The starting design is a 79-residue minibinder against a mobilization protein from Acidithiobacillaceae, possibly a single domain of it. Its fourth helix lies along a largely hydrophobic surface formed by the target's helices, with binder helices 2 and 3 contributing alongside. All structures and outcomes here are computed predictions, untested by experiment.

Target sequence: MTEVKKRVRRTPEQRLADLEKKQAEILERQKAALARIEAAKKRLMQSPSARKDRLEQDKRFARAAQALAPEWDARHFIAALEKALQEDPQALQERGEALLEEHGKARRGRRSKVH

Starting binder: MSKREAIEELRRRFEEQPAPSAAGFERMLFRQLRKLPEEEGKRAIRIINKLLDMGRSVDAIQAIYLGALADVRSSSSSQ

Predicted complex (target, then binder):
């Protein structure tokens, strides 16, 4: 196939422009879908209950860390990180998720409400 | 690269994958990184970056850290 065929049809620049239009169309559809998801996330985060949930997640980690290392210092922080490299990350992850469930929940106080 | 620059780079990576359920871990992590001496801070950041490079999410890194923290305590008491 030589240069003669190119002159009969759209040029390589025209074909590239067509592909770029198609790419932009796809990106625009994806952008619109992501915008809808982002708007839904923003509505959830702005609600009082969503803010409360984020604060509870914050305290959940803090409670678990305190339970595991009540006299924590910077050496424990570094030792834990180095240990994370030595062991199987998947096994550590499963253990840590269990620890978050076990130690992250509030235990005492305001759980006596019955309605 | 300085510790400060490494911290800023790591923060940028975390912003690319928001993890609301790990917000407490993120806050604790960056607080500790800023307080650590230069070399210890850079080593900690290298470890976190390596976990991210392996494809672990920030939520996964929170869990990995807690599991490792428990393991450090267990190893100490078994000695």
């Amino acid at each position: 196939m030589t240069e003669v065929k190119k002159r009969v049809r759209r040029t390589p620049e025209q074909r590239l422009a067509d592909l770029e239009k198609k790419q932009a169309e796809i990106l625009e559809r994806q952008k619109a879908a992501l915008a809808r998801i982002e708007a839904a996330k923003k509505r959830l985060m702005q609600s009082p209950s969503a803010r409360k949930d984020r604060l509870e997640q914050d305290k959940r980690f803090a409670r678990a860390a305190q339970a595991l290392a009540p006299e924590w210092d910077a050496r424990h922080f570094i030792a834990a990180l180095e240990k994370a490299l030595q062991e199987d990350p998947q096994a550590l992850q499963e253990r840590g998720e269990a620890l978050l469930e076990e130690h992250g929940k509030a235990r005492r106080g305001r759980r006596s409400k019955v309605h | 690269m300085s510790k400060r620059e490494a911290i800023e780079e790591l923060r940028r990576r975390f912003e690319e994958q928001p993890a609301p359920s790990a917000a407490g871990f993120e806050r604790m992590l960056f607080r500790q990184l800023r307080k650590l001496p230069e070399e210890e801070g850079k080593r900690a950041i290298r470890i976190i970056n390596k976990l991210l490079d392996m494809g672990r999410s920030v939520d996964a890194i929170q869990a990995i850290y807690l599991g490792a923290l428990a393991d450090v305590r267990s190893s100490s008491s078994s000695q």

Each step modifies the best design so far, called the reference, and its substitutions are kept only if it improves on that design. Residues belong to the binder unless identified as the target's.

## Step 1

Built from the starting design, p.Ala23Ser + p.Arg56Gln is predicted to bind neither more strongly nor more weakly. Ser23 in helix 2 gains hydrogen bonds to target Asp58, while the shorter Gln56 in a loop loses arginine's bonds to target Gln90 and Gln93. The effects may cancel.

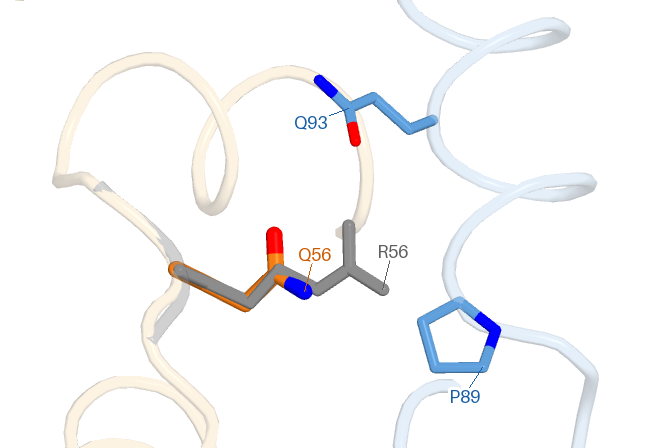
p.Arg56Gln near target Pro89 and Gln93, with the old binder overlaid on the new pose (old side chain gray, new orange, target blue). These views use one predicted model apiece and draw its polar contacts as dashes; the description keeps to bonds found in a majority of the models.

## Step 2

Consider p.Arg27Tyr + p.Ile64Leu, which worsens predicted binding. Tyr27 in helix 2 cannot keep arginine's salt bridge to target Asp58. Leu64 in helix 4 retains isoleucine's partners, but Arg56 loses its hydrogen bonds to the target, so missing polar contacts are a plausible cause.

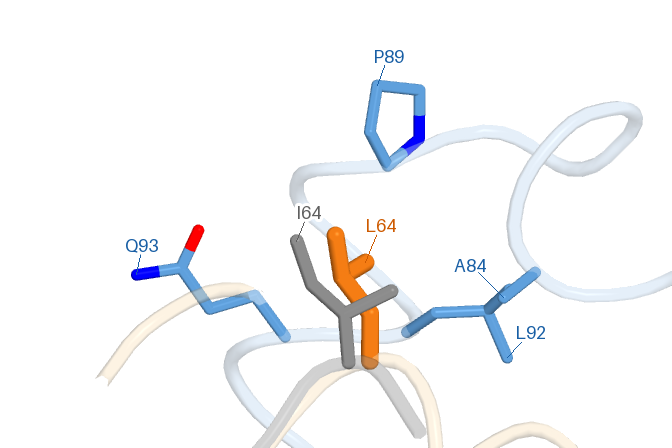
p.Ile64Leu among target Ala84, Pro89, Leu92 and Gln93.

## Step 3

Put simply, p.Gly24Arg + p.Ile47Arg is expected to leave the binder sticking much as before. Arg24 takes over the salt bridge to target Asp58 from Arg27. In helix 3, Arg47 keeps target Leu85 but gives up target Leu81 and Glu82, with no evident net cost.

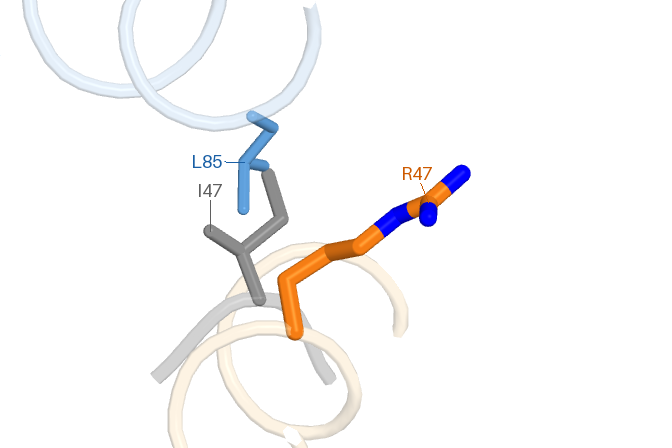
p.Ile47Arg beside target Leu85, with the old binder overlaid on the new pose.

## Step 4

Given p.Arg43Ser + p.Ala63Ile, computed binding drops. Serine removes the salt bridge from helix 3 to target Glu82. The larger Ile63 reaches target Leu100, although Gln62 loses that same contact. The missing charge pair may be responsible, but neither substitution is tested alone.

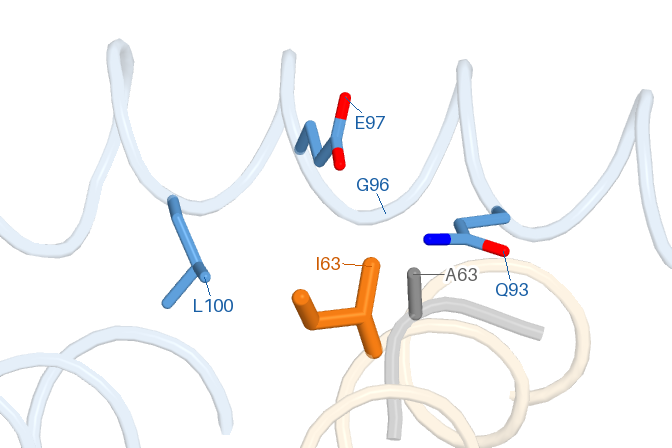
p.Ala63Ile against target Gln93, Gly96, Glu97 and Leu100.

## Step 5

The binder with p.Gln32Met + p.Tyr65Phe is a stronger predicted hit and becomes the reference. Met32 in helix 2 adds target Ala74 to its contacts with target Trp72 and Phe77. In helix 4, Phe65 gives up tyrosine's hydrogen bond to target Trp72 and nestles among target Phe61, Trp72, Phe77, Ala80 and Leu81. Both substitutions remove polar groups from a greasy patch, which probably makes it cheaper to bury.

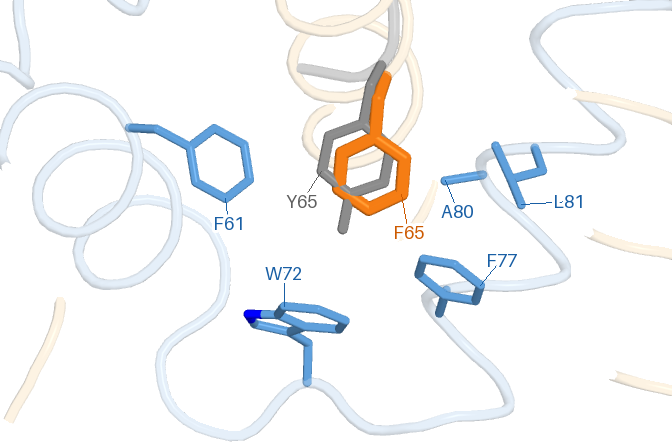
p.Tyr65Phe among target Phe61, Trp72, Phe77, Ala80 and Leu81.

## Step 6

With p.Met54Phe + p.Ala68Trp, the binder is predicted to hold the target far less firmly. In the reference, Met54 in helix 3 grazes target Pro89, and Ala68 in helix 4 sits against target Ala80 and Lys83. The variant cannot be placed reliably, so there are no new contacts to interpret. Tryptophan may simply be too large here.

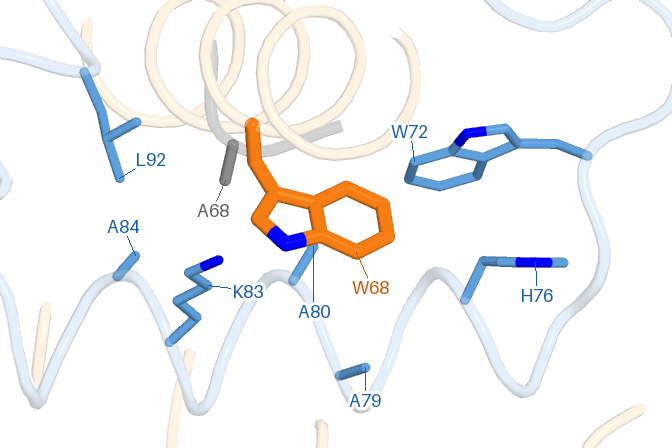
p.Ala68Trp with target Trp72, Ala80, Lys83 and Leu92, in an uncertain pose.

## Step 7

The p.Asp59Ser + p.Gly67Ala variant is a far stronger predicted binder, and both substitutions carry forward. Where glycine only skims the surface, Ala67 rests against target Leu92 and Arg95. Its methyl group may fill a small gap while stabilizing helix 4. Position 59 makes no lasting target contact before or after, so any contribution from removing its charge is presumably indirect.

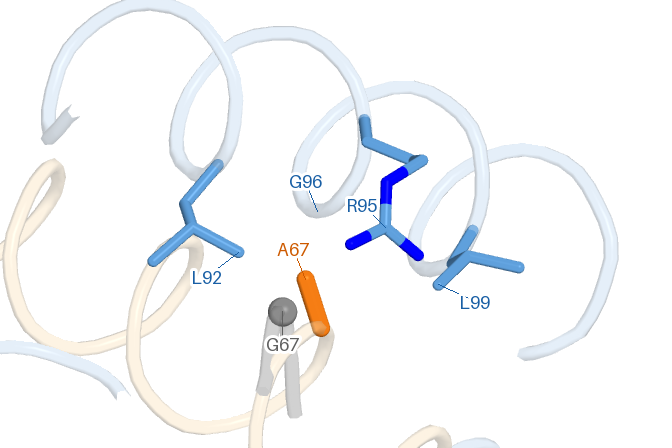
p.Gly67Ala facing target Leu92, Arg95, Gly96 and Leu99.

## Step 8

Now take p.Ala68Met + p.Val72Asn, which greatly worsens modelled binding. Met68 extends to target Leu92, but polar Asn72 loses most of valine's packing against target His76, Ala79 and Lys83. Met28, Leu33 and Leu36 also leave target Phe77, suggesting a wider shift in how the binder sits.

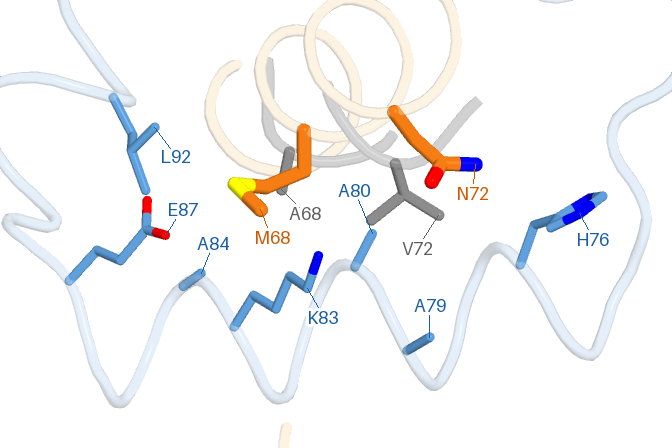
p.Ala68Met + p.Val72Asn near target His76, Ala79, Ala80, Lys83 and Leu92.

## Step 9

In short, p.Met54Gln + p.Leu66Tyr is predicted to make the binder stick much less tightly. Tyr66 in helix 4 forms hydrogen bonds to target His103 and the backbone of target Ala64, but loses leucine's contacts with target Phe61 and Ala65. Gln54 only brushes target Pro89. The new bonds apparently cannot replace a close hydrophobic fit.

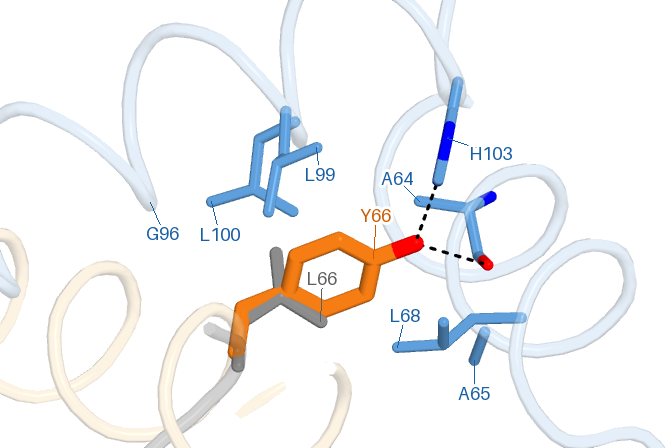
p.Leu66Tyr among target Ala64, Leu68, Leu99, Leu100 and His103.

## Step 10

Given p.Phe65Trp + p.Ala68Val, predicted binding falls steeply. Trp65 loses target Ala80 and Leu81, which the branched Val68 now touches, and Met28, Leu33 and Leu36 again part from target Phe77. Extra bulk at the centre plausibly displaces the surrounding contacts.

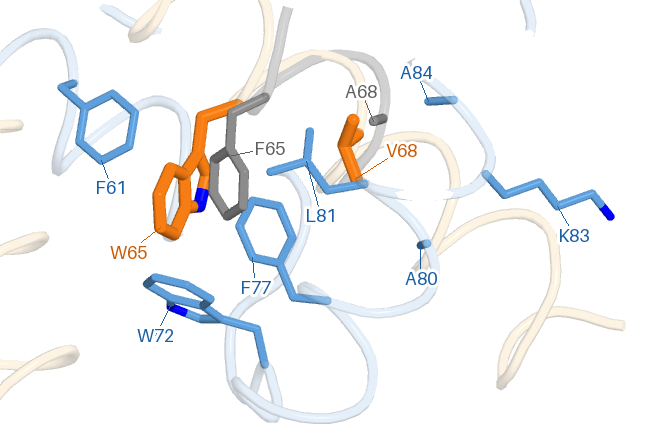
p.Phe65Trp + p.Ala68Val against target Phe61, Phe77, Ala80 and Leu81.

## Step 11

The binder carrying p.Ala63Tyr + p.Ala67Tyr is a weaker predicted hit than the reference. Tyr63 reaches target Leu100, while Tyr67 adds target Leu99 and a hydrogen bond to target Arg95. Asp71 switches its salt bridge from that arginine to target Lys83. The added contacts do not explain the decline, though the rings may crowd the target helix.

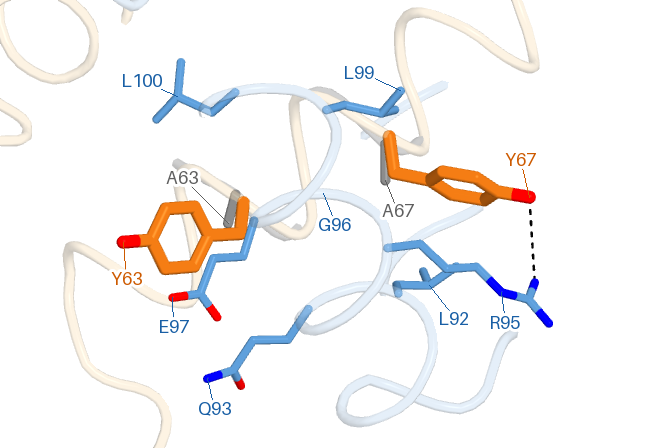
p.Ala63Tyr + p.Ala67Tyr along target Leu92, Arg95, Gly96, Leu99 and Leu100.

## Step 12

With p.Ala44Ser + p.Leu69Ser, the binder's modelled hold is far looser. Position 44 in helix 3 stays marginal to the interface. Leu69 in helix 4 spans target Ala69, Trp72, His76 and Ala80, whereas small, polar serine keeps only the tryptophan. An underfilled hydrophobic pocket is the likelier cause.

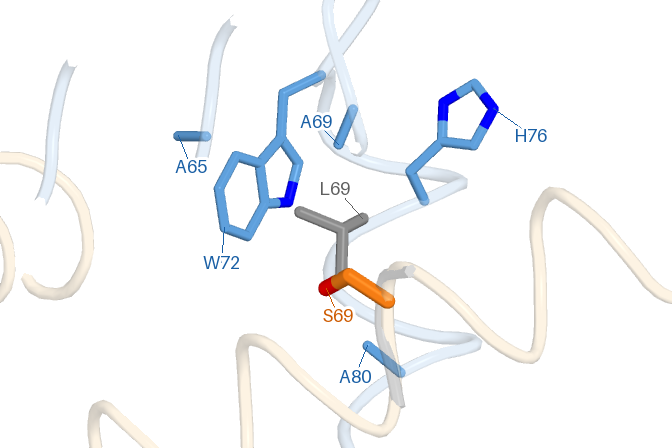
p.Leu69Ser beside target Ala69, Trp72, His76 and Ala80.

## Step 13

The p.Met28Glu + p.Gln62Met variant is predicted to bind about as strongly as the reference. Met62 keeps glutamine's partners, target Phe61 and Leu100. Charged Glu28 largely withdraws from target Phe61, Trp72 and Phe77, so either that helix 2 packing is dispensable or Met62 compensates.

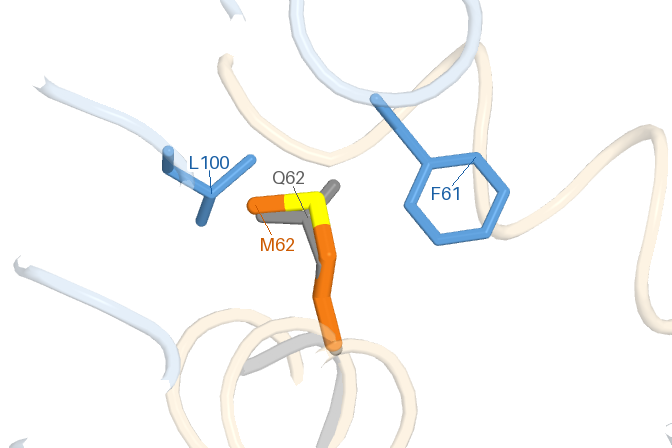
p.Gln62Met beside target Phe61 and Leu100.

## Step 14

Consider p.Pro20Lys + p.Ala63His, which leaves predicted binding about the same. Loop position 20 hardly meets the target either way. His63 keeps alanine's contacts and reaches target Leu100, as Ile63 and Tyr63 do. This tolerance suggests that the accompanying substitutions matter more in steps 4 and 11.

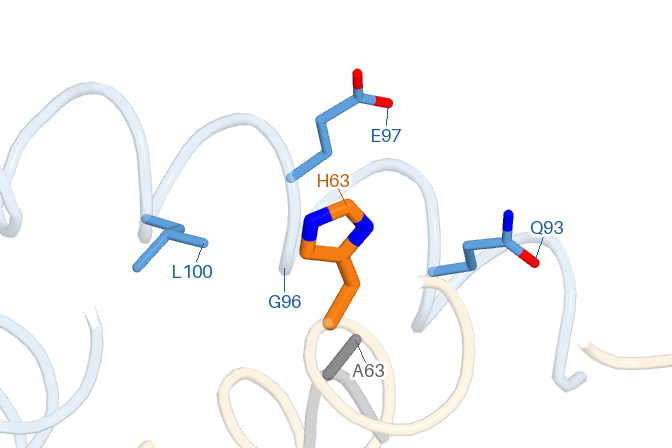
p.Ala63His against target Gln93, Gly96, Glu97 and Leu100.

## Step 15

Put simply, p.Lys50Arg + p.Arg73Ala gives a binder expected to stick about as tightly. Either long side chain at 50 lies against target Leu85. Ala73 keeps target Ala69 but loses target His76 and a hydrogen bond to the backbone of target Pro70, so those contacts late in helix 4 appear expendable.

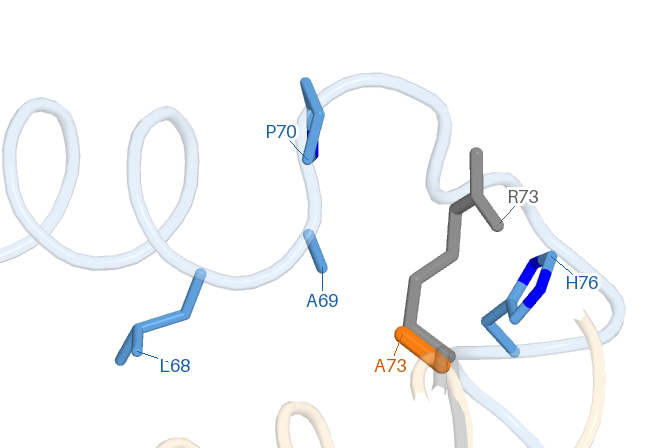
p.Arg73Ala near target Leu68, Ala69, Pro70 and His76.

## Step 16

Given p.Phe65Tyr + p.Leu69His, computed binding drops sharply. With its hydroxyl restored, residue 65 loses target Phe61 and Leu81, while His69 loses target Trp72. Both substitutions bring polar atoms into the hydrophobic centre, which probably accommodates them poorly.

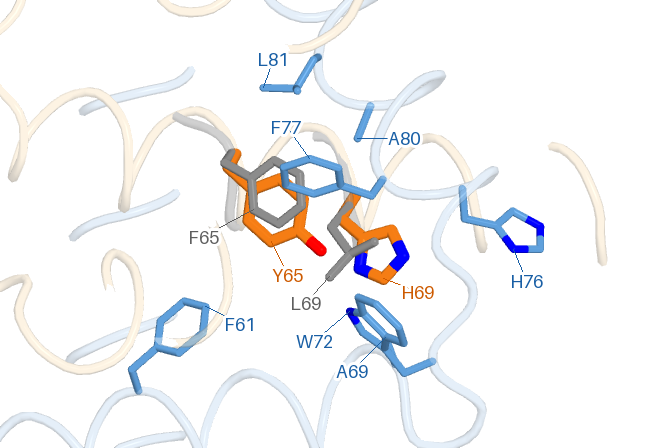
p.Phe65Tyr + p.Leu69His among target Phe61, Trp72, His76, Phe77 and Leu81.

## Step 17

The binder with p.Phe65Trp + p.Ala68Arg is a much weaker predicted hit. Arg68 gains a salt bridge to target Glu87, but Trp65 loses target Phe61 and Ala80, and Leu33 and Leu36 leave target Phe77. Every enlargement of Ala68 accompanies a large decline, suggesting limited room, although each comes with a second substitution.

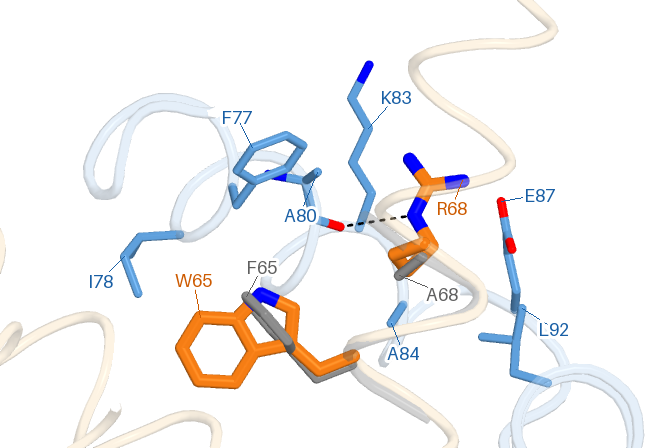
p.Phe65Trp + p.Ala68Arg near target Phe77, Ala80, Lys83 and Glu87.

## Step 18

With p.Leu29Asn + p.Arg56Tyr, the binder is predicted to hold on about as firmly. Asn29 in helix 2 retains little of leucine's contact with target Phe77. Tyr56 stays against target Pro89 and replaces arginine's hydrogen bonds with one to the backbone of target Gln90. Both positions seem tolerant.

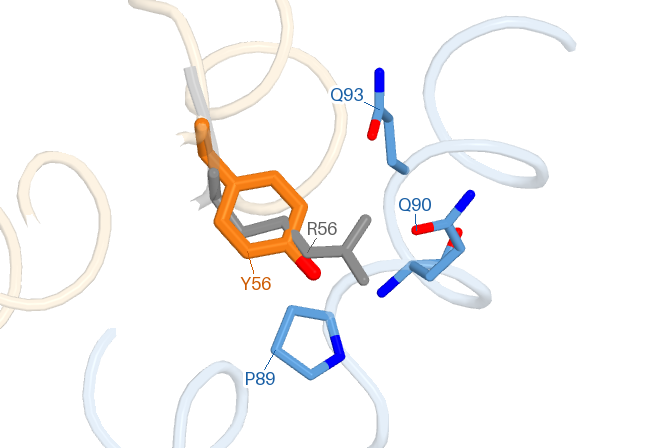
p.Arg56Tyr beside target Pro89, Gln90 and Gln93.

## What the target wants

The best design is the one from step 7, predicted to bind far better than the start. It carries p.Gln32Met + p.Asp59Ser + p.Tyr65Phe + p.Gly67Ala.

Final binder: MSKREAIEELRRRFEEQPAPSAAGFERMLFRMLRKLPEEEGKRAIRIINKLLDMGRSVSAIQAIFLAALADVRSSSSSQ

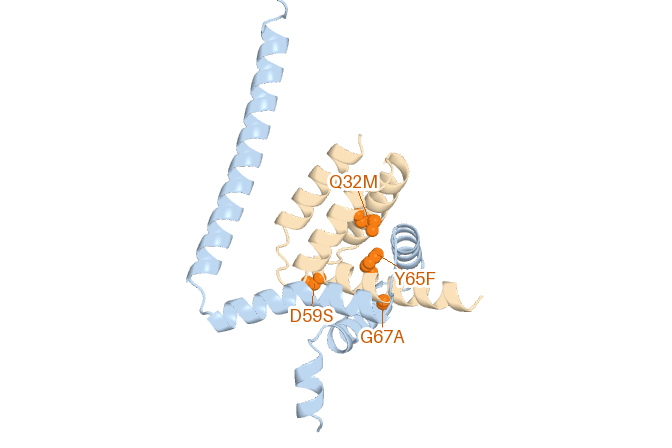
The final complex, with the target pale blue, the binder pale orange and side chains that differ from the start as orange spheres.

The predictions favor a closely fitted hydrophobic face on helix 4, though paired substitutions leave individual contributions uncertain. That means Phe65 against target Phe61, Phe77 and Leu81, leucines at 66 and 69, and probably a nonpolar valine at 72. Alanine appears the best size tried at 67 and 68. Around this core, the predictions favor Met32 beside target Trp72 and Phe77, along with salt bridges to target Asp58 and Glu82.

Positions 50, 56, 62, 63 and 73 look more permissive. The changes to avoid are bulk at 67 or 68, tryptophan at 65, and polar groups at 65, 66 or 69, even when the substitution offers a new hydrogen bond or salt bridge.